Target, a quinol monooxygenase from an unclassified Rhizobium: MKRPYKFIVTIELVPGTRDEILARAPDVQARTRAETGCLSYDCFTCTDDPNRLVFVEAWRDETAYAEHLLQEHTQRFLEFYEPFHRSFIFETITADT

Starting binder, a nanobody: QVQLQESGGGLVQPGGSLRLSCAASGDIADIFLAGWYRQAPGHQRELVAVKLEGTKGLYTESVKGRFTISRDNARKMVYLQMNSLKPEDTAVYYCNADIQLPGAPAGVFYDYWGQGTQVTVSS

Modelled complex:
Amino acid sequence: MKRPYKFIVTIELVPGTRDEILARAPDVQARTRAETGCLSYDCFTCTDDPNRLVFVEAWRDETAYAEHLLQEHTQRFLEFYEPFHRSFIFETITADT
Amino acid sequence: QVQLQESGGGLVQPGGSLRLSCAASGDIADIFLAGWYRQAPGHQRELVAVKLEGTKGLYTESVKGRFTISRDNARKMVYLQMNSLKPEDTAVYYCNADIQLPGAPAGVFYDYWGQGTQVTVSS
């Protein structure tokens, strides 16, 4: 039985870049949610830190996430924000057995 | 201090092979996700191969069947075997990895990039 791959991605932004990234978030969410292996994909902002974004993601398995990385919309978004982030922390969520 | 360093690039004839290596130096606990990107002059950077621990590698269409990504966690190495090279494969190749630092909570990874290694396939 395969367990879903669930994780949180926390991104610290270069100041002044938030609105440009958020303008793209609805499209990235819609395209990502349409991928066969996507269970959920949501972008969140921090109420008191304008330079912190959080993505909460769930994928059917590891392969589905790897396929997501190969998608054109994924690569365009990652390349776009690459110069605007200061840190990227990937945190897996593991369910109890 | 963690650093990624690529090696194994160079000049090769069409149809030839190269093996790229990416060494994770410094004190690390684990590598979760590894990928190889490339960028040719005048082109956007593209992901060509990606592999999570315990899974098969996945590849962009233009390199399927020719390139193989692999990992050696004991040696903290990531590899890209490139066979049947074409002039279109000429690019700077970058290693990218999500790395668990010693003492970090389970499942927490930080993203690192290497500096790149040049691959030139002469016609």

The target site combines a helical face, from E62 to E82, with strand residues Y5 and R86 to F90. The binder initially meets the helical face through its framework and CDR2 loop, while its CDR3 loop pairs with the target backbone at F90 and T92. Nanobody numbering is sequential, and all mutations are in the binder. Every structure and effect on binding here comes from computation, not experiment. Each candidate is built from and compared with the incumbent, the best design so far.

## Candidate 1

Q: What do L to F at position 52, F to W at 109 and Y to W at 110 do to binding?

A: Predicted binding is about unchanged. F52 trades target A66 for Y65, W109 keeps its backbone hydrogen bond to target F90 but stops packing on T92, and W110 still meets target I89. The larger rings seem to add little, and the starting design remains the incumbent.

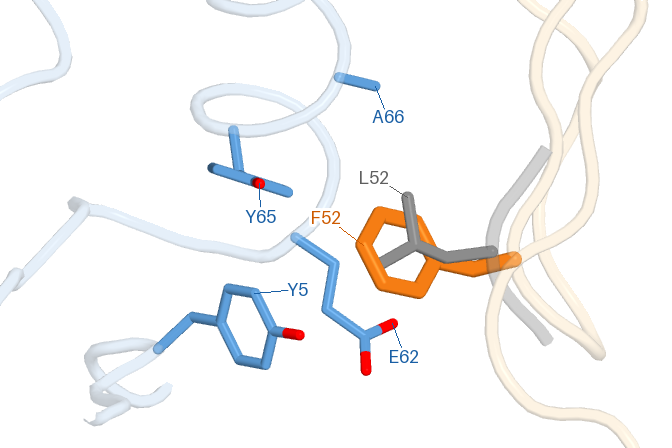
L to F at 52 near target Y5, E62, Y65 and A66, with the old side chain gray, the new orange and target residues blue. Each close-up shows one of several predicted models, with close polar atoms joined by dashes; some don't hold up in repeat predictions, and the text doesn't count them.

## Candidate 2

Q: Judge L to E at position 52, T to I at 55 and G to S at 107: does binding drop?

A: Yes, predicted binding drops sharply, and no reliable pose emerges. L52 formerly packed against target Y5, E62 and A66, so a glutamate there might be repelled by E62. The other mutations could also be responsible.

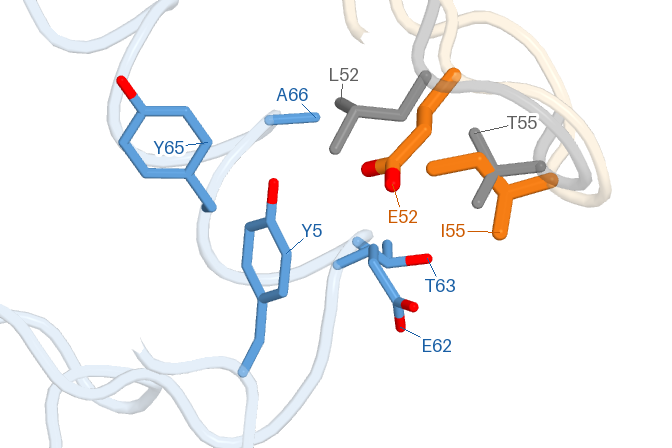
L to E at 52 and T to I at 55 near target Y5, E62 and A66.

## Candidate 3

Q: Is G to M at position 107 an improvement?

A: No, it is a large predicted regression, with no trustworthy pose. In the incumbent, G107 hydrogen-bonds to target T92 through its backbone. That close approach may depend on glycine's small size or flexibility.

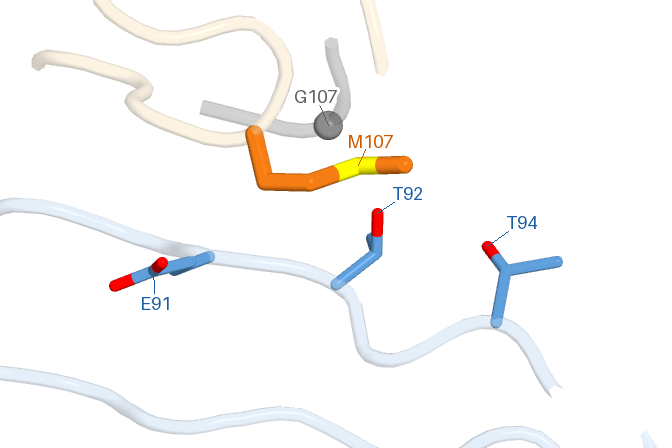
G to M at 107, overlaid on the earlier pose, near target E91, T92 and T94.

## Candidate 4

Q: How do F to V at position 32, V to I at 50 and D to G at 111 affect binding?

A: Predicted binding weakens, and the pose is uncertain. The original residues touch target F90, A66 and L70, and F88, respectively. Shrinking positions 32 and 111 may remove support from the strand, though no mutation is isolated.

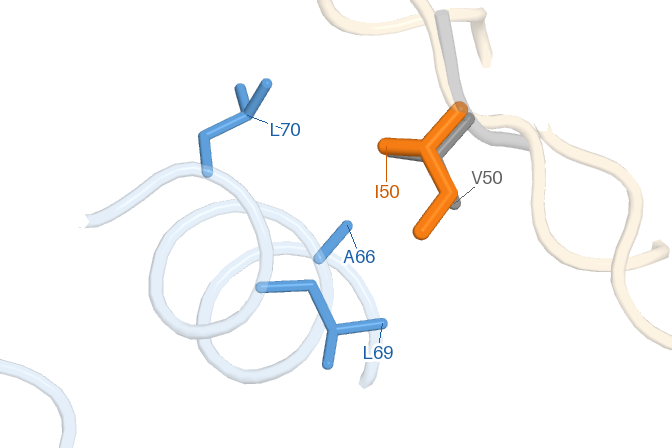
V to I at 50 near target A66, L69 and L70.

## Candidate 5

Q: Does binding fall with Y to W at position 59?

A: Yes, it falls steeply in the prediction, and the binder cannot be placed with confidence. Y59 only grazes target L70, so its contacts do not explain the loss. Tryptophan may disturb the binder's own structure.

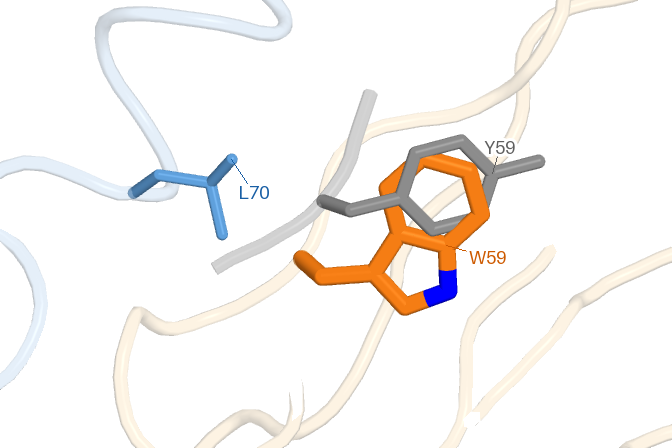
Y to W at 59 near target L70.

## Candidate 6

Q: Do V to G at position 50, Y to W at 59 and D to E at 111 improve binding?

A: No, predicted binding is far worse, without a dependable pose. Glycine removes the side chain that met target A66 and L70. However, W59 alone causes a large loss, so little can be concluded about its companions.

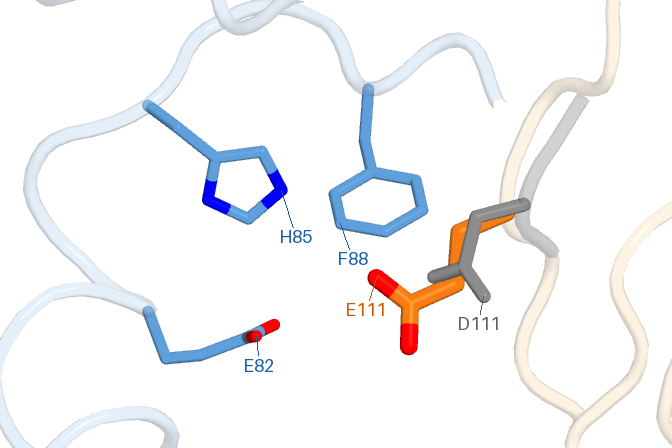
D to E at 111, overlaid on the earlier pose, near target E82, H85 and F88.

## Candidate 7

Q: What follows from F to V at position 32, V to W at 50 and L to H at 58?

A: Predicted binding becomes much weaker, and no convincing pose is found. V50 and L58 both lay against target A66 and L70, where tryptophan may be too bulky. V32 could also give up packing on target F90.

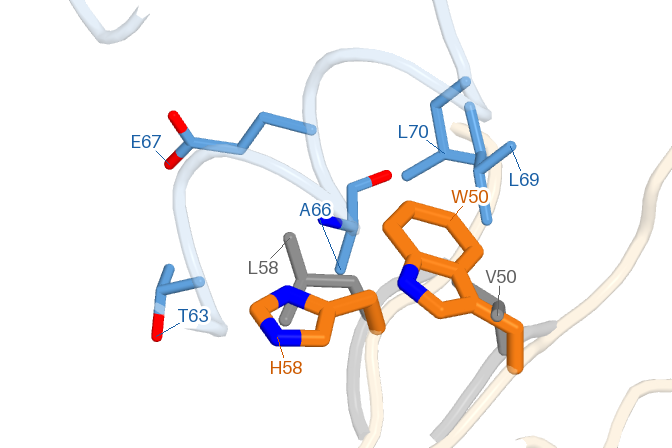
L to H at 58 and V to W at 50, overlaid on the earlier pose, near target A66, E67 and L70.

## Candidate 8

Q: Judge L to R at position 58: does binding drop?

A: No, predicted binding holds steady. Arginine forms a salt bridge with target E67 but loses leucine's packing on L70, and these effects may cancel. The incumbent stays.

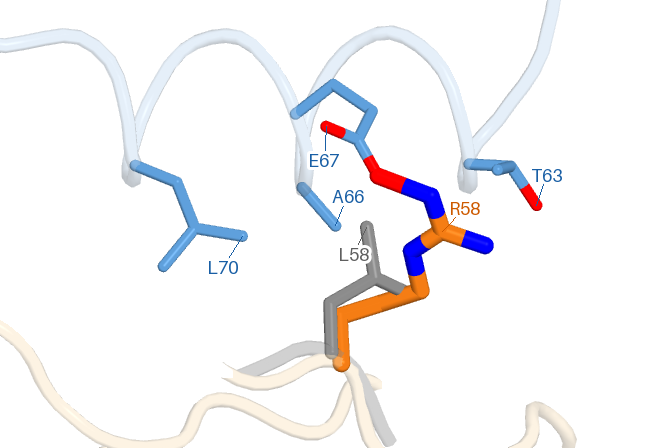
L to R at 58 near target T63, A66, E67 and L70.

## Candidate 9

Q: Does V to T at position 108 represent an improvement?

A: Yes, predicted binding improves, and this becomes the incumbent. V108 packed on target E91, whereas T108 only brushes S87, F88 and I89. CDR3 slides along the strand: binder G107 now pairs with the backbone of target F90, binder F109 pairs with F88, and binder D98 packs on F88. The gain probably comes from this new alignment, which seems to outweigh losses such as binder Q44's hydrogen bond to target R76.

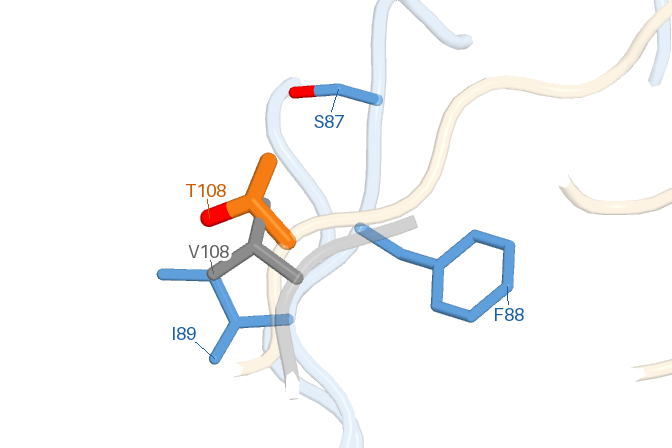
V to T at 108, with the old binder overlaid on the new pose, near target S87, F88 and I89.

## Candidate 10

Q: What is the consequence of G to L at position 107, T to I at 108 and F to M at 109?

A: Binding is predicted to weaken. L107 and I108 pack on target I89, but position 107 loses its backbone hydrogen bond to target F90, and M109 no longer packs on that ring. Added hydrophobic contact apparently cannot compensate.

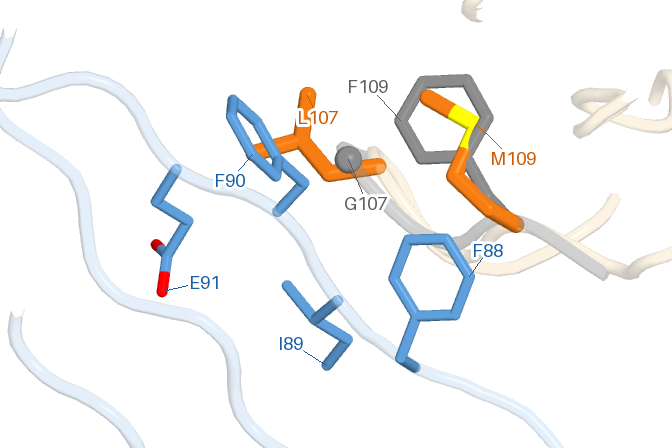
F to M at 109 and G to L at 107 near target F88, I89, F90 and E91.

## Candidate 11

Q: Does binding decline with F to L at position 32?

A: No, predicted binding climbs, and L32 is carried forward. F32 touched only target F90, while leucine reaches both F88 and F90. Its smaller, branched side chain may fit these rings better.

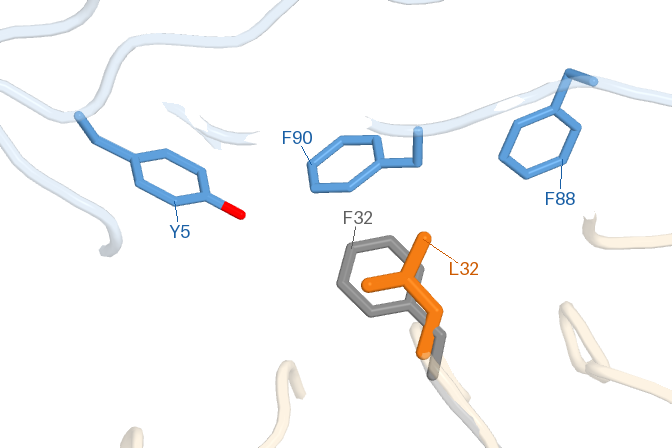
F to L at 32 near target Y5, F88 and F90.

## Candidate 12

Q: Is F to Y at position 109 an improvement?

A: No, predicted binding is neither better nor worse, so the incumbent stands. Tyrosine keeps the backbone hydrogen bond to target F88 and the packing on F88 and F90. Its hydroxyl finds no evident partner.

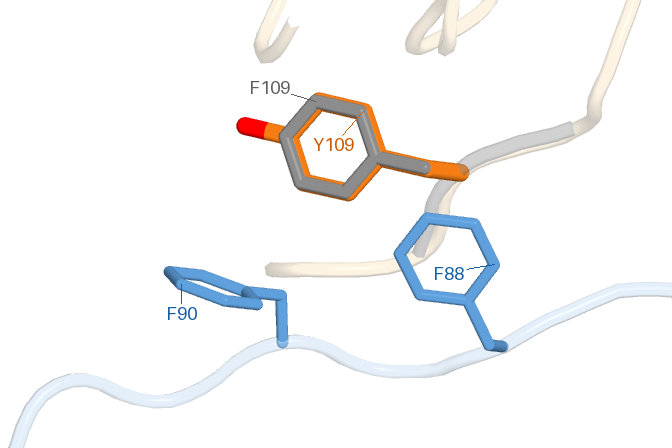
F to Y at 109 near target F88 and F90.

## Candidate 13

Q: What does F to I at position 109 do to binding?

A: Predicted binding becomes weaker. The backbone hydrogen bond survives, but isoleucine misses target F90, and binder L32 loses both F88 and F90. An aromatic ring at 109 appears to hold this hydrophobic cluster together.

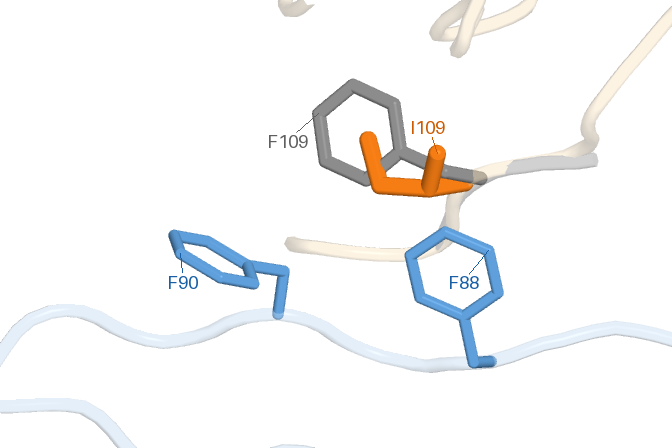
F to I at 109 near target F88 and F90.

## Candidate 14

Q: Judge T to A at position 55, L to R at 58 and D to E at 98: does binding drop?

A: Yes, it drops in the prediction. A55 nearly loses target E62, R58 again exchanges L70 for a salt bridge with E67, and E98 moves from target F88 to F90. CDR3 also regains its original backbone partners, which may contribute to the loss.

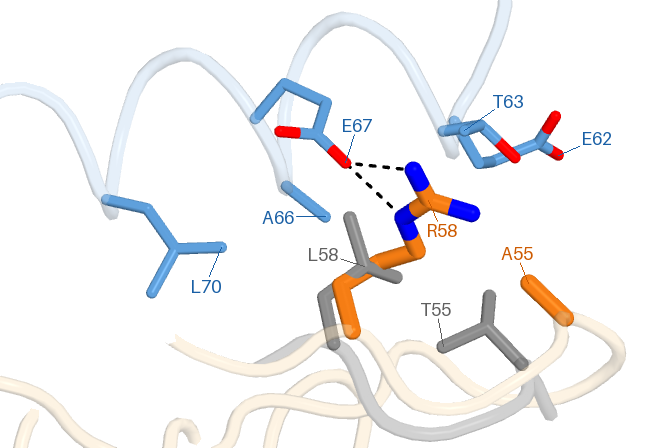
L to R at 58 and T to A at 55 near target E62, E67 and L70.

## Candidate 15

Q: Do L to Y at position 52, L to A at 58 and Y to R at 110 improve binding?

A: No, predicted binding is about level, and the incumbent stays. The pose shifts: Y52 gains a hydrogen bond to target Y5, A58 gives up most of its helix packing, and R110 meets target I89 instead of S87. Gains and losses seem to balance.

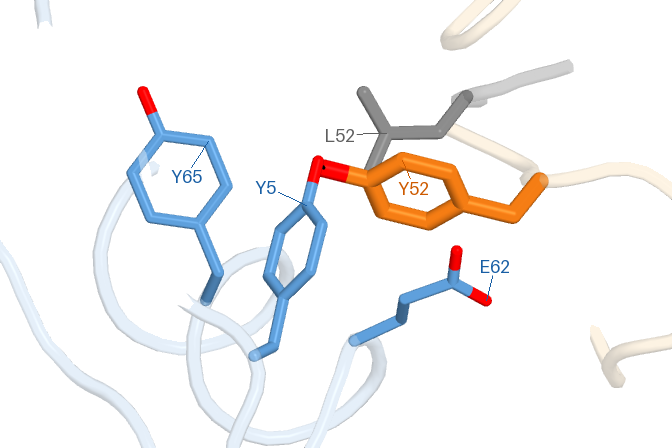
L to Y at 52 near target Y5, E62 and Y65.

## Candidate 16

Q: How do L to T at position 58, L to P at 101 and F to Y at 109 affect binding?

A: Predicted binding strengthens, and all three are carried forward. T58 keeps target A66, E67 and L70 while releasing T63. Binder V50 gains contact with A66, and binder Y110 with target R86. Y109 alone was neutral and keeps the same contacts, so the benefit may come from T58, from P101 stiffening CDR3 without steadily touching the target, or from the combination.

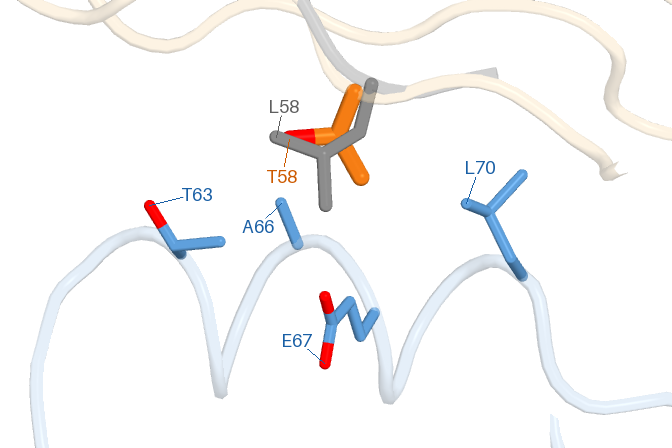
L to T at 58 near target T63, A66, E67 and L70.

## Candidate 17

Q: Does binding fall with G to D at position 54, T to R at 55 and P to D at 102?

A: No, it rises in the prediction, and this becomes the incumbent. R55 retains threonine's packing on target E62 and adds a salt bridge, while binder L52 gains target Y5. Neither aspartate makes a lasting target contact. The charge pair is a plausible cause, although it is not tested alone.

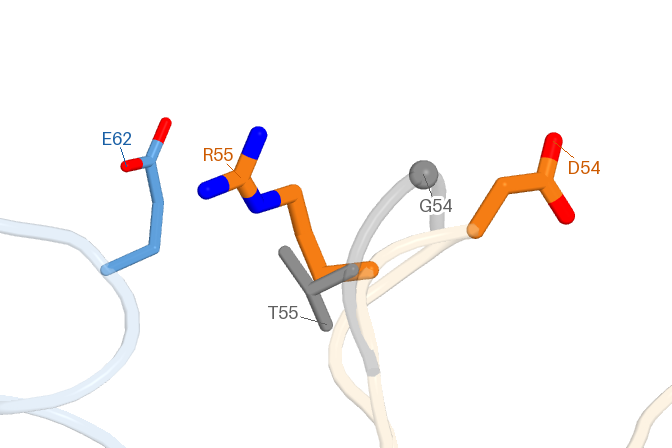
T to R at 55 and G to D at 54 near target E62.

## Candidate 18

Q: Is D to L at position 98 an improvement?

A: No, it is a predicted regression. Leucine adds target F90 to aspartate's contact with F88, but binder L32 loses F88 and binder G107 loses its backbone hydrogen bond to F90. Like charges also approach, binder E53 to target E62 and binder R55 to target K2. Leucine seems to disrupt the surrounding fit.

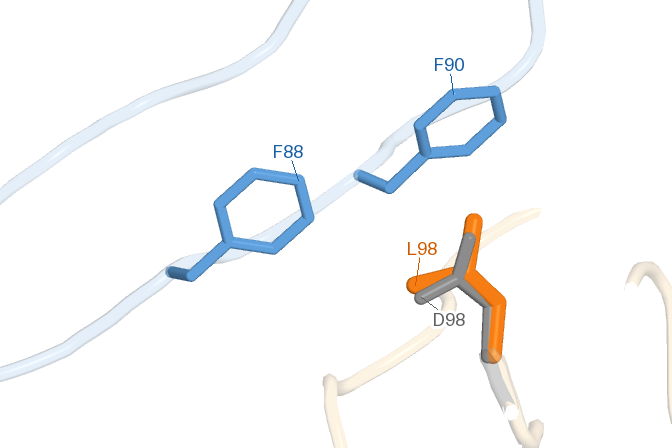
D to L at 98, with the old binder overlaid on the new pose, near target F88 and F90.

## Candidate 19

Q: What follows from V to A at position 50, L to I at 52 and D to K at 111?

A: Predicted binding weakens. A50 loses target A66, I52 trades target Y5 and E62 for Y65, and K111 lacks aspartate's hydrogen bond to target H85. Any of these could matter.

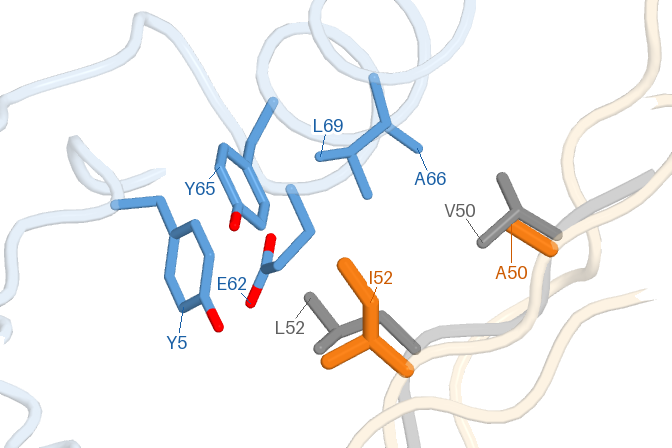
L to I at 52 and V to A at 50 near target Y5, E62, Y65 and A66.

## What this target wants

The best design is candidate 17, which has a confidently modelled interface and far better predicted binding than the start: QVQLQESGGGLVQPGGSLRLSCAASGDIADILLAGWYRQAPGHQRELVAVKLEDRKGTYTESVKGRFTISRDNARKMVYLQMNSLKPEDTAVYYCNADIQPDGAPAGTYYDYWGQGTQVTVSS

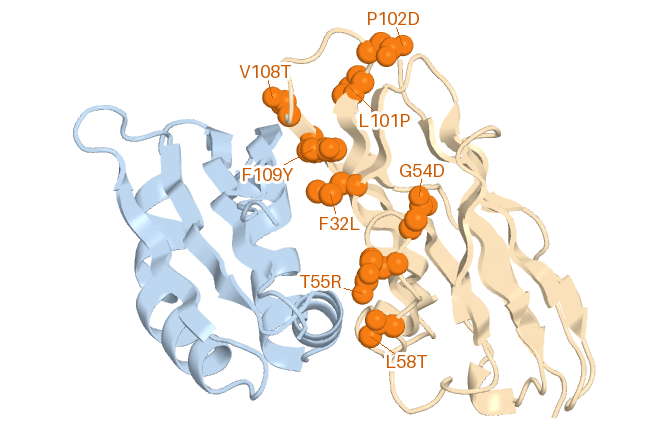
The final complex, with the target pale blue, the binder pale orange and changed side chains as orange spheres.

Along the target strand, the predictions favor backbone pairing of binder 107 with F90 and binder 109 with F88, an alignment that arrives with threonine at 108. They favor glycine at 107, phenylalanine or tyrosine at 109 and leucine at 32, the last two positions packing on both target rings. Aspartate is preferred at 98, and binder D111 hydrogen-bonds to target H85.

On the helical face, the favored design places compact V50 and T58 against target A66, L52 against target Y5 and E62, and a positive R55 beside E62. Support for these choices comes from combined mutations. In the framework, L47 covers target L69, L70 and Q75, while R45 and W113 engage target E82, though none of these binder positions is varied.

The predictions argue against methionine at 107, tryptophan at 59, isoleucine at 109 and leucine at 98. An extra contact does not appear to pay when it costs backbone pairing or the packing around target F88 and F90.